# Mutating a minibinder against the antiterminator Rof

Our target was the transcriptional antiterminator Rof from Chitinibacteraceae.

Target sequence: MTHKPYQPIDSDLYDYLELACTNHYKLHVERVGAPEVDGHAKTLFDRDQTEYLQLETHEGLVDVRLDDLNAITPRDRGALFGRIVYR

Starting minibinder: NKLSPAERRSSYKIKLVIEPGIGILEVEFKKTVVAIKYPENISPEELRKKFEKLKEEVIKVAKKEGVSEEQLKRVLKLLDVAEESLLRQLQ

The predicted pose of the binder on its target:
């Protein structure tokens, strides 16, 4: 089983994740090669030179590699941004 | 764009609290919180003015606290995005 080497995302795209975590947004998260997931943005962290977004979902905590993001969309009313494409 | 995770993390936080009838947008630096408060039914023109004053104050505080030029550019870009998002939500 192999995973591709982690490729850091653009700083501009990283900023939206920080914003989501700070505001505890409920995100709809589209992923490359995995099902979409809904959850509240909890934190950003790194492990083994890989960066993750931690989501609180109804089934527990889910960690999403930042380079696996296709898009995020906050569902909150008054959100400070709309759908952001990562690709 | 090839910053390490530690270098990429912001030195500020932007938080919007929406309560019935009002919005409160805060930009928190290490020592200072810069904020605007506005009524929910604010006119687009007045919201733009609030954001203009917010950005001016953010620049002053960032320079005073030694926030890097890169971090300042990032926060100002996010405030531009937030302004447009909030303007779009005004009908």
């Amino acid at each position: 089983m192999t995973h591709k080497p982690y490729q850091p995302i653009d700083s501009d795209l990283y900023d939206y994740l920080e914003l989501a975590c700070t505001n505890h947004y409920k995100l709809h998260v589209e992923r490359v090669g995995a099902p979409e997931v809904d959850g509240h943005a909890k934190t950003l962290f790194d492990r083994d030179q890989t960066e993750y977004l931690q989501l609180e979902t109804h089934e527990g905590l889910v960690d999403v590699r930042l380079d696996d993001l296709n898009a995020i969309t906050p569902r909150d009313r008054g959100a400070l941004f709309g759908r952001i494409v990562y690709r | 764009n090839k910053l390490s995770p530690a270098e990429r993390r912001s030195s500020y936080k932007i938080k919007l609290v929406i309560e019935p009838g009002i919005g409160i947008l805060e930009v928190e630096f290490k020592k200072t919180v810069v904020a605007i408060k506005y009524p929910e039914n604010i006119s687009p023109e007045e919201l733009r003015k609030k954001f203009e004053k917010l950005k001016e104050e953010v620049i002053k505080v960032a320079k005073k606290e030694g926030v890097s030029e890169e971090q300042l550019k990032r926060v100002l870009k996010l405030l531009d995005v937030a302004e447009e998002s909030l303007l779009r939500q005004l009908q």

Every structure here was computed, and every effect on binding was judged from how a prediction model scored the interface, with nothing measured.

## Trial 1: P5F/R9K

We began with two mutations in a binder loop, where Pro5 rested against the target's Asp46 and Glu51, and Arg9 formed a salt bridge with Asp46. By the score, the pair was far inferior to the starting design, which remained the running best. The model could not place the variant confidently, and this trial alone could not separate the two mutations.

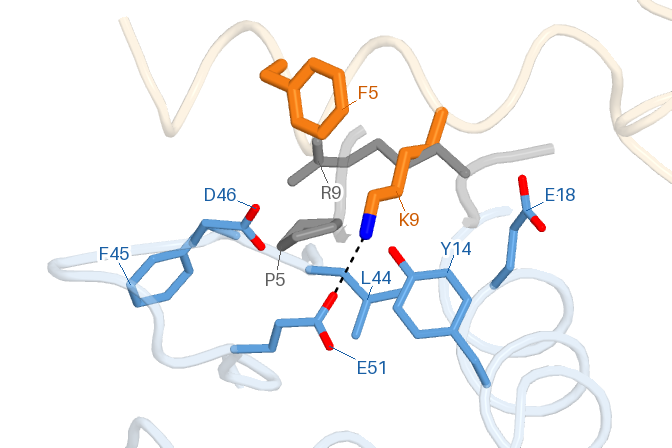
P5F/R9K near the target's Asp46 and Glu51, with old side chains in gray, new ones in orange and target residues in blue. Throughout, dashed lines are the polar contacts of just the one model drawn; the text follows the consensus of the predictions, so the two can differ.

## Trial 2: P5F

Next came P5F alone, replacing the proline beside Rof's Asp46 and Glu51. This too scored as far inferior. The phenylalanine lay against a different target patch, Glu18, Cys21, Thr43 and Leu44, while three residues in the binder's second helix lost contacts. The large ring apparently found a new home at the expense of the wider interface.

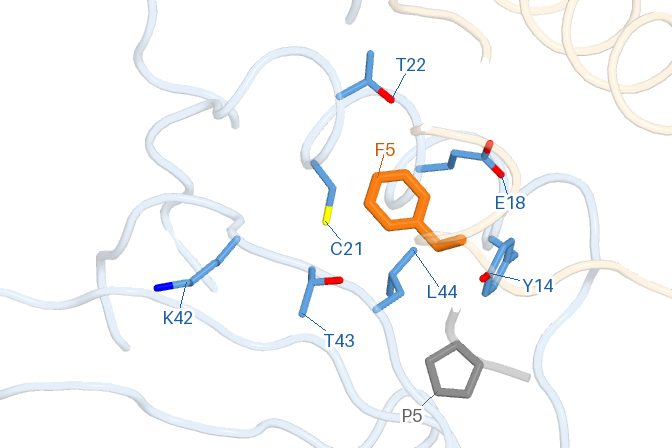
P5F near the target's Glu18, Cys21, Thr43 and Leu44, with the old binder laid onto the new pose.

## Trial 3: R8L

In the same loop, Arg8 leaned on the target's Tyr14 and paired its charge with Glu51. With leucine there, the score was essentially unchanged, and we kept the running best. Leu8 gave up the salt bridge but touched Rof's Ser11 and Tyr14, suggesting that packing could stand in for charge.

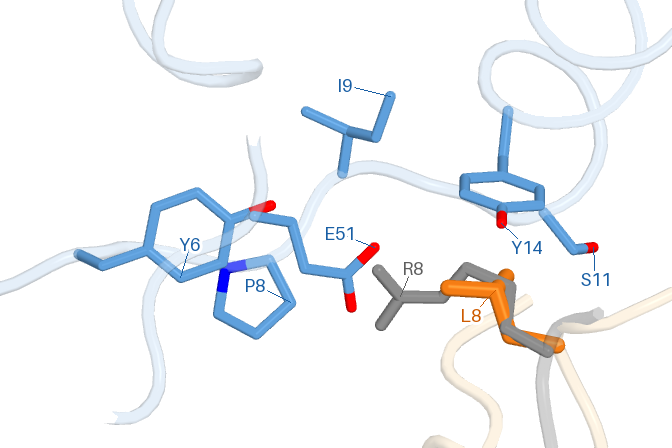
R8L beside the target's Ser11, Tyr14 and Glu51.

## Trial 4: P5E/S85M

This trial changed Pro5, next to the target's Asp46 and Glu51, and Ser85 in the second helix, which hydrogen-bonded to Rof's Ala79 backbone and touched Leu80. The score put the variant far below the running best. No reliable pose emerged. Glutamate might have been repelled by its acidic neighbors, and methionine could not supply the serine's hydroxyl, but neither effect was isolated.

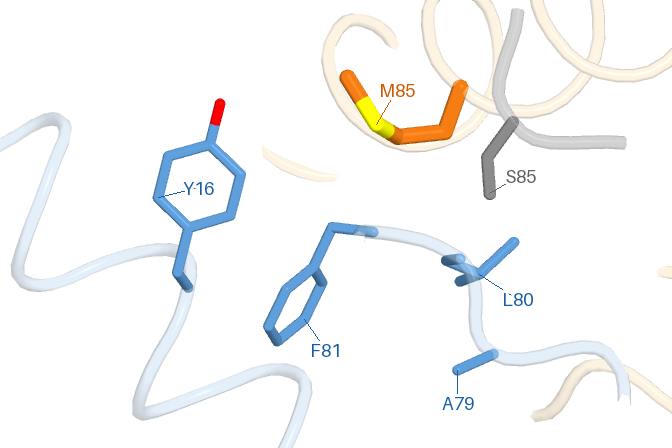
S85M near the target's Ala79, Leu80 and Phe81.

## Trial 5: L25F/R74K

The binder's Leu25, on its second strand, met the target's Leu80, while its helical Arg74 lay against Asp15 and formed salt bridges with Asp15 and Glu18. Mutating both gave an inferior score. Phe25 still reached Leu80. Lys74 kept the Asp15 bridge, lost Glu18, and picked up Rof's Asp12 and a hydrogen bond to Ser11. Either mutation could have carried the cost.

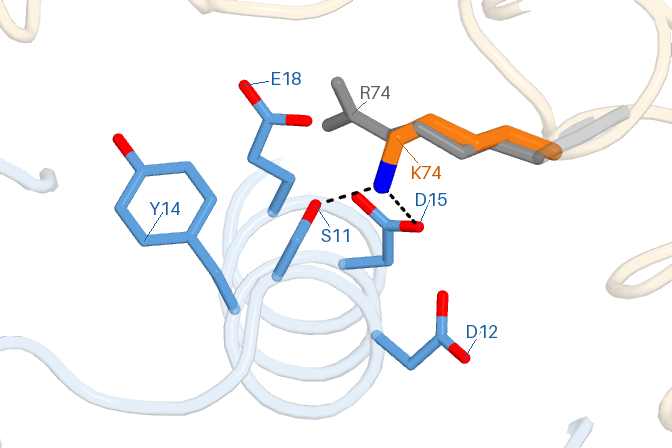
R74K among the target's Ser11, Asp12, Asp15 and Glu18.

## Trial 6: R8N

We returned to Arg8, the partner of Rof's Tyr14 and Glu51, this time with asparagine. The score held about level, so the mutation was not adopted. Asn8 stayed against Tyr14 and hydrogen-bonded to Glu51, and the binder's Asn1 and Leu3 gained contacts. Again, the positive charge looked dispensable.

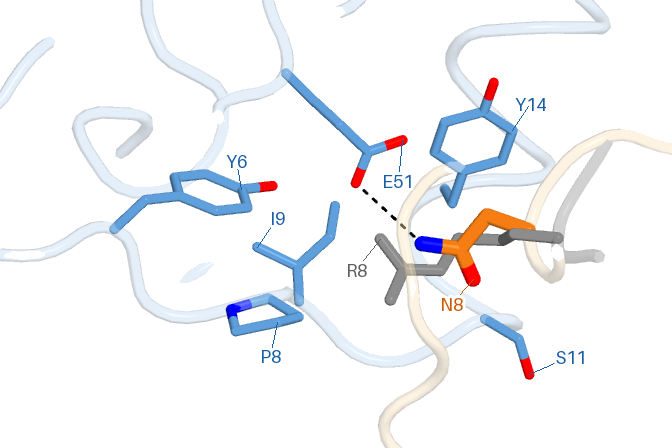
R8N beside the target's Tyr14 and Glu51.

## Trial 7: L25F

What about L25F alone, at the leucine that touched the target's Leu80? It was inferior by the score. Phe25 kept that contact, so the contacts did not explain the drop, although the ring may have fitted less comfortably. This mutation could therefore have accounted for trial 5, leaving Lys74's own effect unsettled.

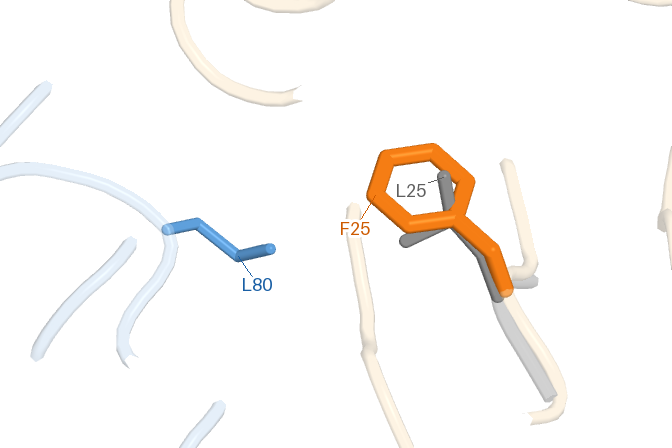
L25F next to the target's Leu80.

## Trial 8: I14V/Q89N

Here two binder side chains were shortened. Ile14, on the first strand, packed against Rof's Leu19 and made a backbone hydrogen bond to Asn23. Gln89, in the second helix, hydrogen-bonded to the target's backbone at Gly78 and Ala79. The score marked this pair as inferior. Val14 retained both contacts, whereas Asn89 only grazed the target loop. Its shorter reach was a plausible cause, though valine could also have contributed.

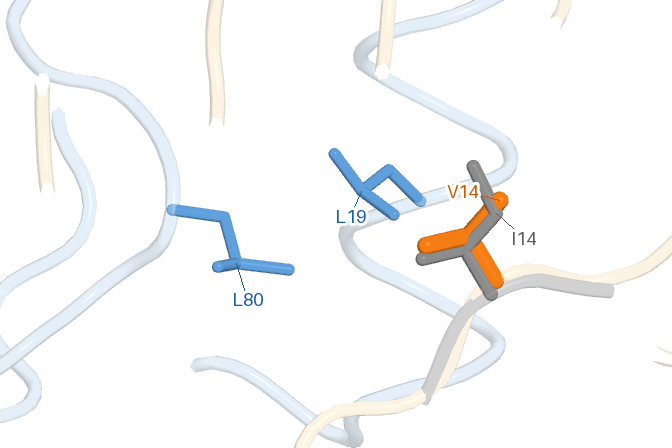
I14V near the target's Leu19 and Leu80.

## Trial 9: L25M/Q89K

These mutations replaced Leu25, against the target's Leu80, and Gln89, bonded to the backbone of Gly78 and Ala79. The result was far inferior by the score. Yet both new residues preserved those interactions, and the binder's Ser85 added a hydrogen bond to Leu80's backbone. The contacts offered no explanation for so large a drop.

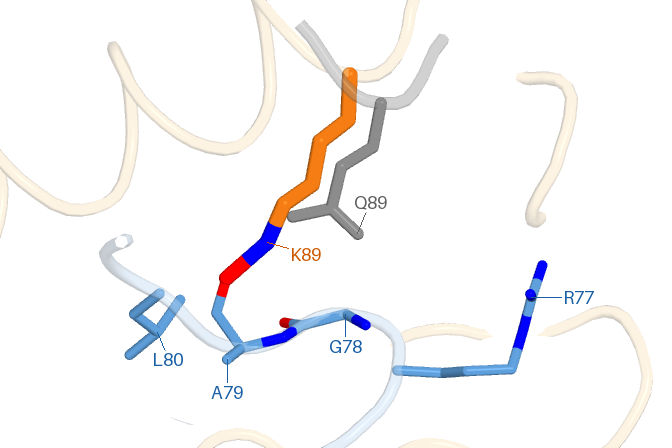
L25M/Q89K, showing Lys89 beside the target's Arg77, Gly78, Ala79 and Leu80.

## Trial 10: R9K

Now R9K was tested alone, replacing the arginine that bridged to Rof's Asp46. It scored on a par with the running best and was not kept. Lys9 lost the bridge and merely brushed the target's Tyr14 and Glu18. So that bridge seemed optional in this design, and P5F looked the likelier source of the loss in trial 1.

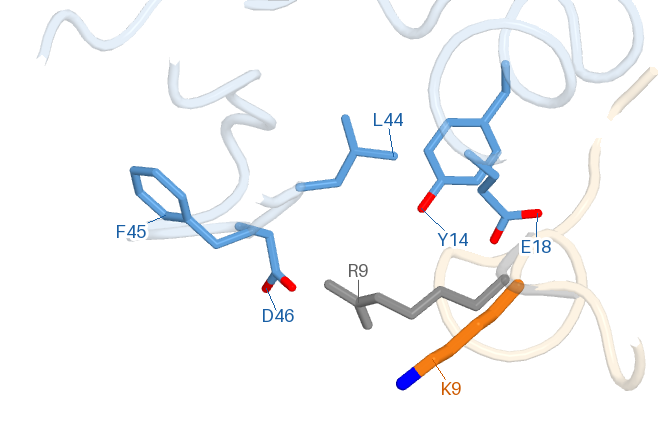
R9K near the target's Tyr14, Glu18 and Asp46.

## Trial 11: L3F/S85D

The binder's loop residue Leu3 hardly reached the target's Ser11, while Ser85 bonded to Ala79's backbone and touched Leu80. Together, the mutations were inferior by the score. Phe3 gained packing against Rof's Tyr6, Pro8 and Glu51. Asp85 touched Leu80 and Phe81 but lacked the hydrogen bond, and the binder's Leu78 left the target's Tyr16. A charge beside hydrophobic residues may have been costly, although it was not tested alone.

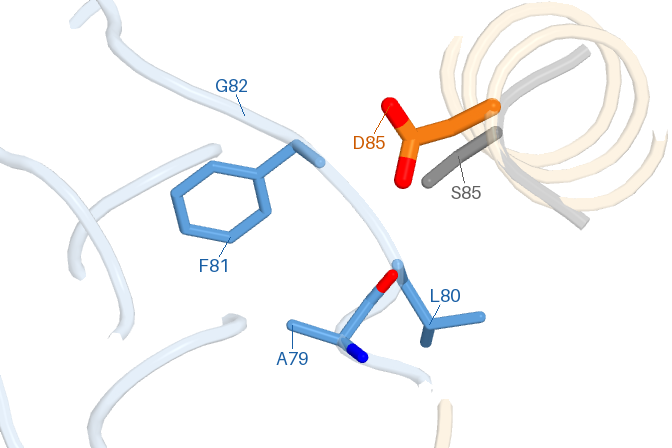
S85D beside the target's Ala79, Leu80 and Phe81.

## Trial 12: R8Y/R9T

Both loop arginines changed here: Arg8, which met Rof's Tyr14 and Glu51, and Arg9, which met Asp46. The score ranked this variant as far inferior, and its position on the target was uncertain. Removing two positive charges from an acidic neighborhood might have been too much, or either new shape might have been unsuitable.

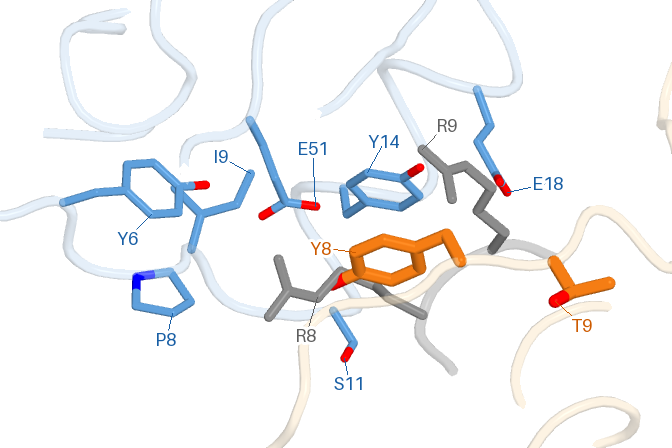
R8Y/R9T near the target's Tyr14, Glu18 and Glu51, with the variant laid onto the earlier design's pose.

## Trial 13: L78F

In the binder's second helix, Leu78 nestled against the target's Asp15 and Tyr16. Phenylalanine there proved inferior by the score. It kept both partners, but the neighboring Lys77 lost its packing against Rof's Asp12. Perhaps the extra bulk disturbed how the helices met.

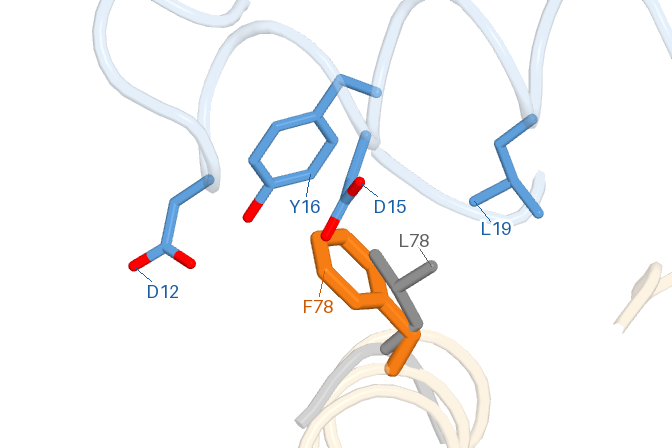
L78F among the target's Asp12, Asp15, Tyr16 and Leu19.

## Trial 14: R74Y

One helical turn away, Arg74 formed its salt bridges with the target's Asp15 and Glu18. Tyrosine gave a far inferior score, with no dependable pose to inspect. A neutral ring could not pair charges with those carboxylates, as both arginine and lysine had done with Asp15, so this site probably favored a flexible cation.

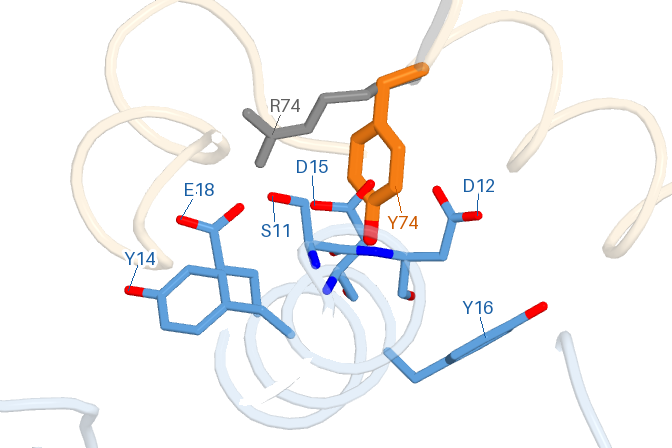
R74Y near the target's Asp12, Asp15 and Glu18, with the variant laid onto the earlier design's pose.

## Trial 15: R48I

Arg48, in the binder's first helix, had no consistent contact with Rof. The isoleucine variant was superior by the score and became the running best, so R48I was carried forward. Ile48 made no steady contact either. An effect on the binder's own fold was conceivable, but the interface did not explain the gain.

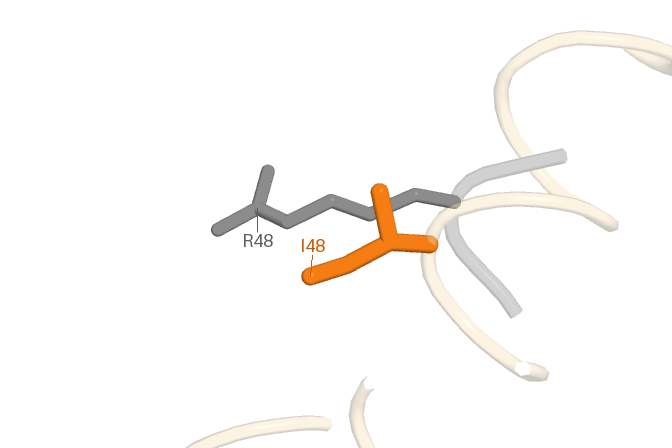
R48I, with no target residue close enough to be drawn.

## Trial 16: P5F

With Ile48 in place, P5F again replaced the proline against the target's Asp46 and Glu51. Compared with the new running best, it scored as far inferior. The pose shifted, and Phe5 again settled on Rof's Glu18, Cys21, Thr43 and Leu44. The binder's Arg8 traded its Glu51 bridge for one with Glu18. As in trial 2, the ring seemed to favor a less suitable arrangement.

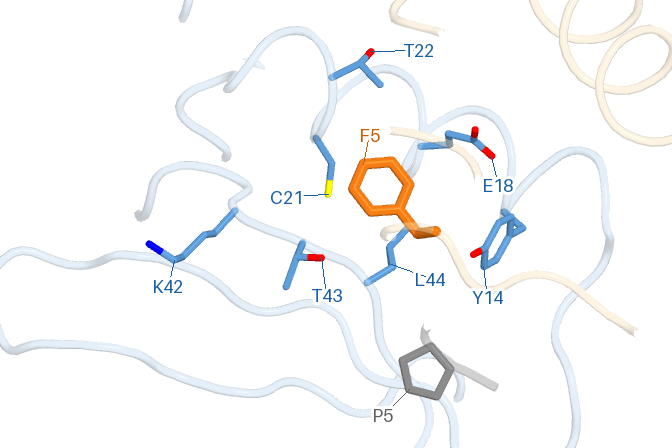
P5F near the target's Glu18, Cys21, Thr43 and Leu44, with the old binder laid onto the new pose.

## Trial 17: P5F/I18K

This trial joined P5F, at the proline beside Rof's Asp46 and Glu51, with a mutation of Ile18, a first-strand residue that only skimmed the target's Arg77 and Gly78. By the score the combination was superior, and both mutations entered the running best.

This time Phe5 stayed at the proline's site, packing against the target's Tyr6, Asp46, Gln49 and Glu51. Lys18 hydrogen-bonded to the backbone of Arg77. Since adding I18K reversed the outcome of trial 16, that bond may have steadied a pose in which the ring was useful. I18K was never tried alone, so we could not tell whether Phe5 added anything.

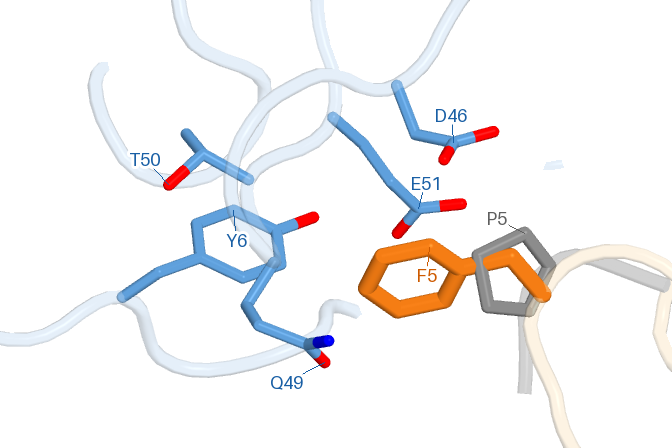
P5F/I18K, showing Phe5 among the target's Tyr6, Asp46, Gln49 and Glu51.

## Trial 18: R9N

In this running best, Arg9 still formed its salt bridge with Rof's Asp46. Asparagine was inferior by the score. Asn9 scarcely touched the target's Thr22, the pose moved, and Phe5 slid back to Glu18, Cys21 and Thr43. Lysine had been tolerated without the bridge in the Pro5 design, so either positive charge was what mattered, or the bridge counted for more once Phe5 was present.

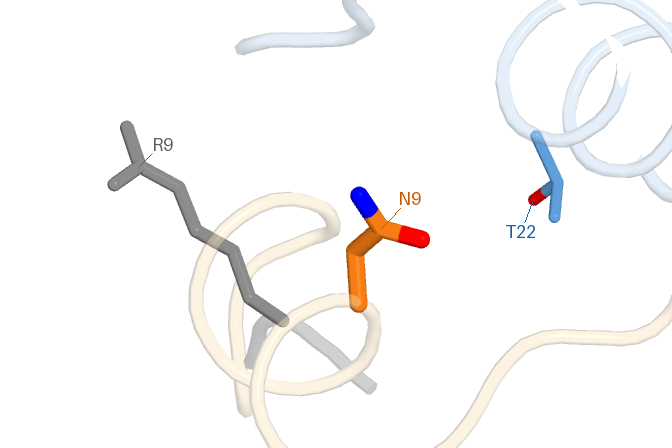
R9N near the target's Thr22, with the old binder laid onto the new pose.

## Trial 19: I14T

Ile14 lay against the target's Leu19, its backbone bonded to Asn23. The score judged threonine inferior, and the running best stood. Thr14 kept both interactions, but despite some new contacts elsewhere, the binder's Arg8 lost its packing on Rof's Ser11 and Tyr14, and Ser10 lost its backbone bond to Glu18. A smaller, more polar side chain probably covered Leu19 less well.

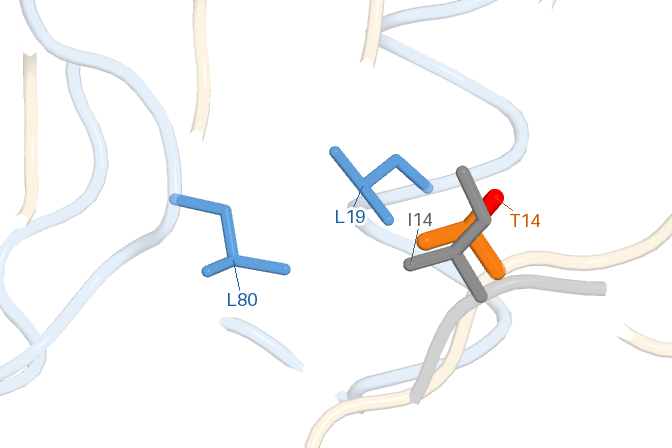
I14T near the target's Leu19 and Leu80.

## What Rof wanted from a binder

The overall best design came from trial 17 and carried P5F, I18K and R48I. It was superior to the start by the score, and its interface was predicted with confidence.

Final sequence: NKLSFAERRSSYKIKLVKEPGIGILEVEFKKTVVAIKYPENISPEELIKKFEKLKEEVIKVAKKEGVSEEQLKRVLKLLDVAEESLLRQLQ

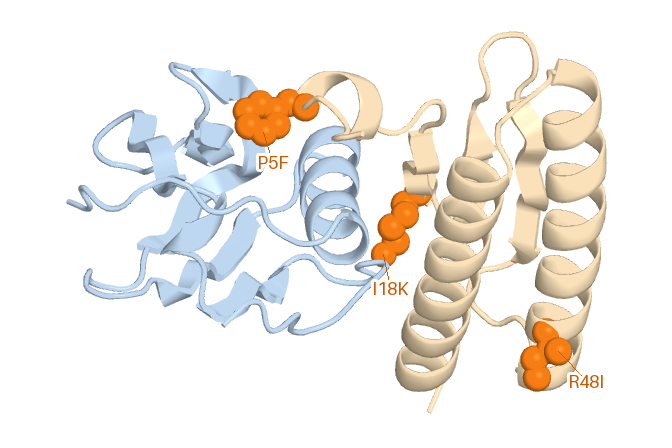
The final complex, with the target in pale blue, the binder in pale orange and the side chains that differ from the start as orange spheres.

The predictions favored aliphatic side chains on Rof's hydrophobic surfaces: the binder's Ile14 on Leu19, Leu78 on Tyr16, and Leu25 on Leu80, which Leu16, Ala82 and Leu86 also touched. Phenylalanine at 25 or 78 and threonine at 14 were disfavored. The binder's first strand also made backbone hydrogen bonds to the target's Asn23.

Against the target's acidic Asp15, Asp12 and Asp46, the preferred design placed Arg74, Lys77 and Arg9. Tyrosine at 74 and asparagine at 9 were changes to avoid, while position 8 tolerated leucine or asparagine with the contact to Rof's Tyr14 intact.

Along the target's backbone from Arg77 to Ala79, the predictions favored hydrogen-bond donors at binder positions 18, 85 and 89, namely lysine, serine and glutamine, though these positions were changed only in pairs with other sites. Ile48 helped for reasons the contacts left open. And phenylalanine at position 5 was favored only in the company of Lys18, with its ring seated by Rof's Tyr6 and away from the patch around Cys21.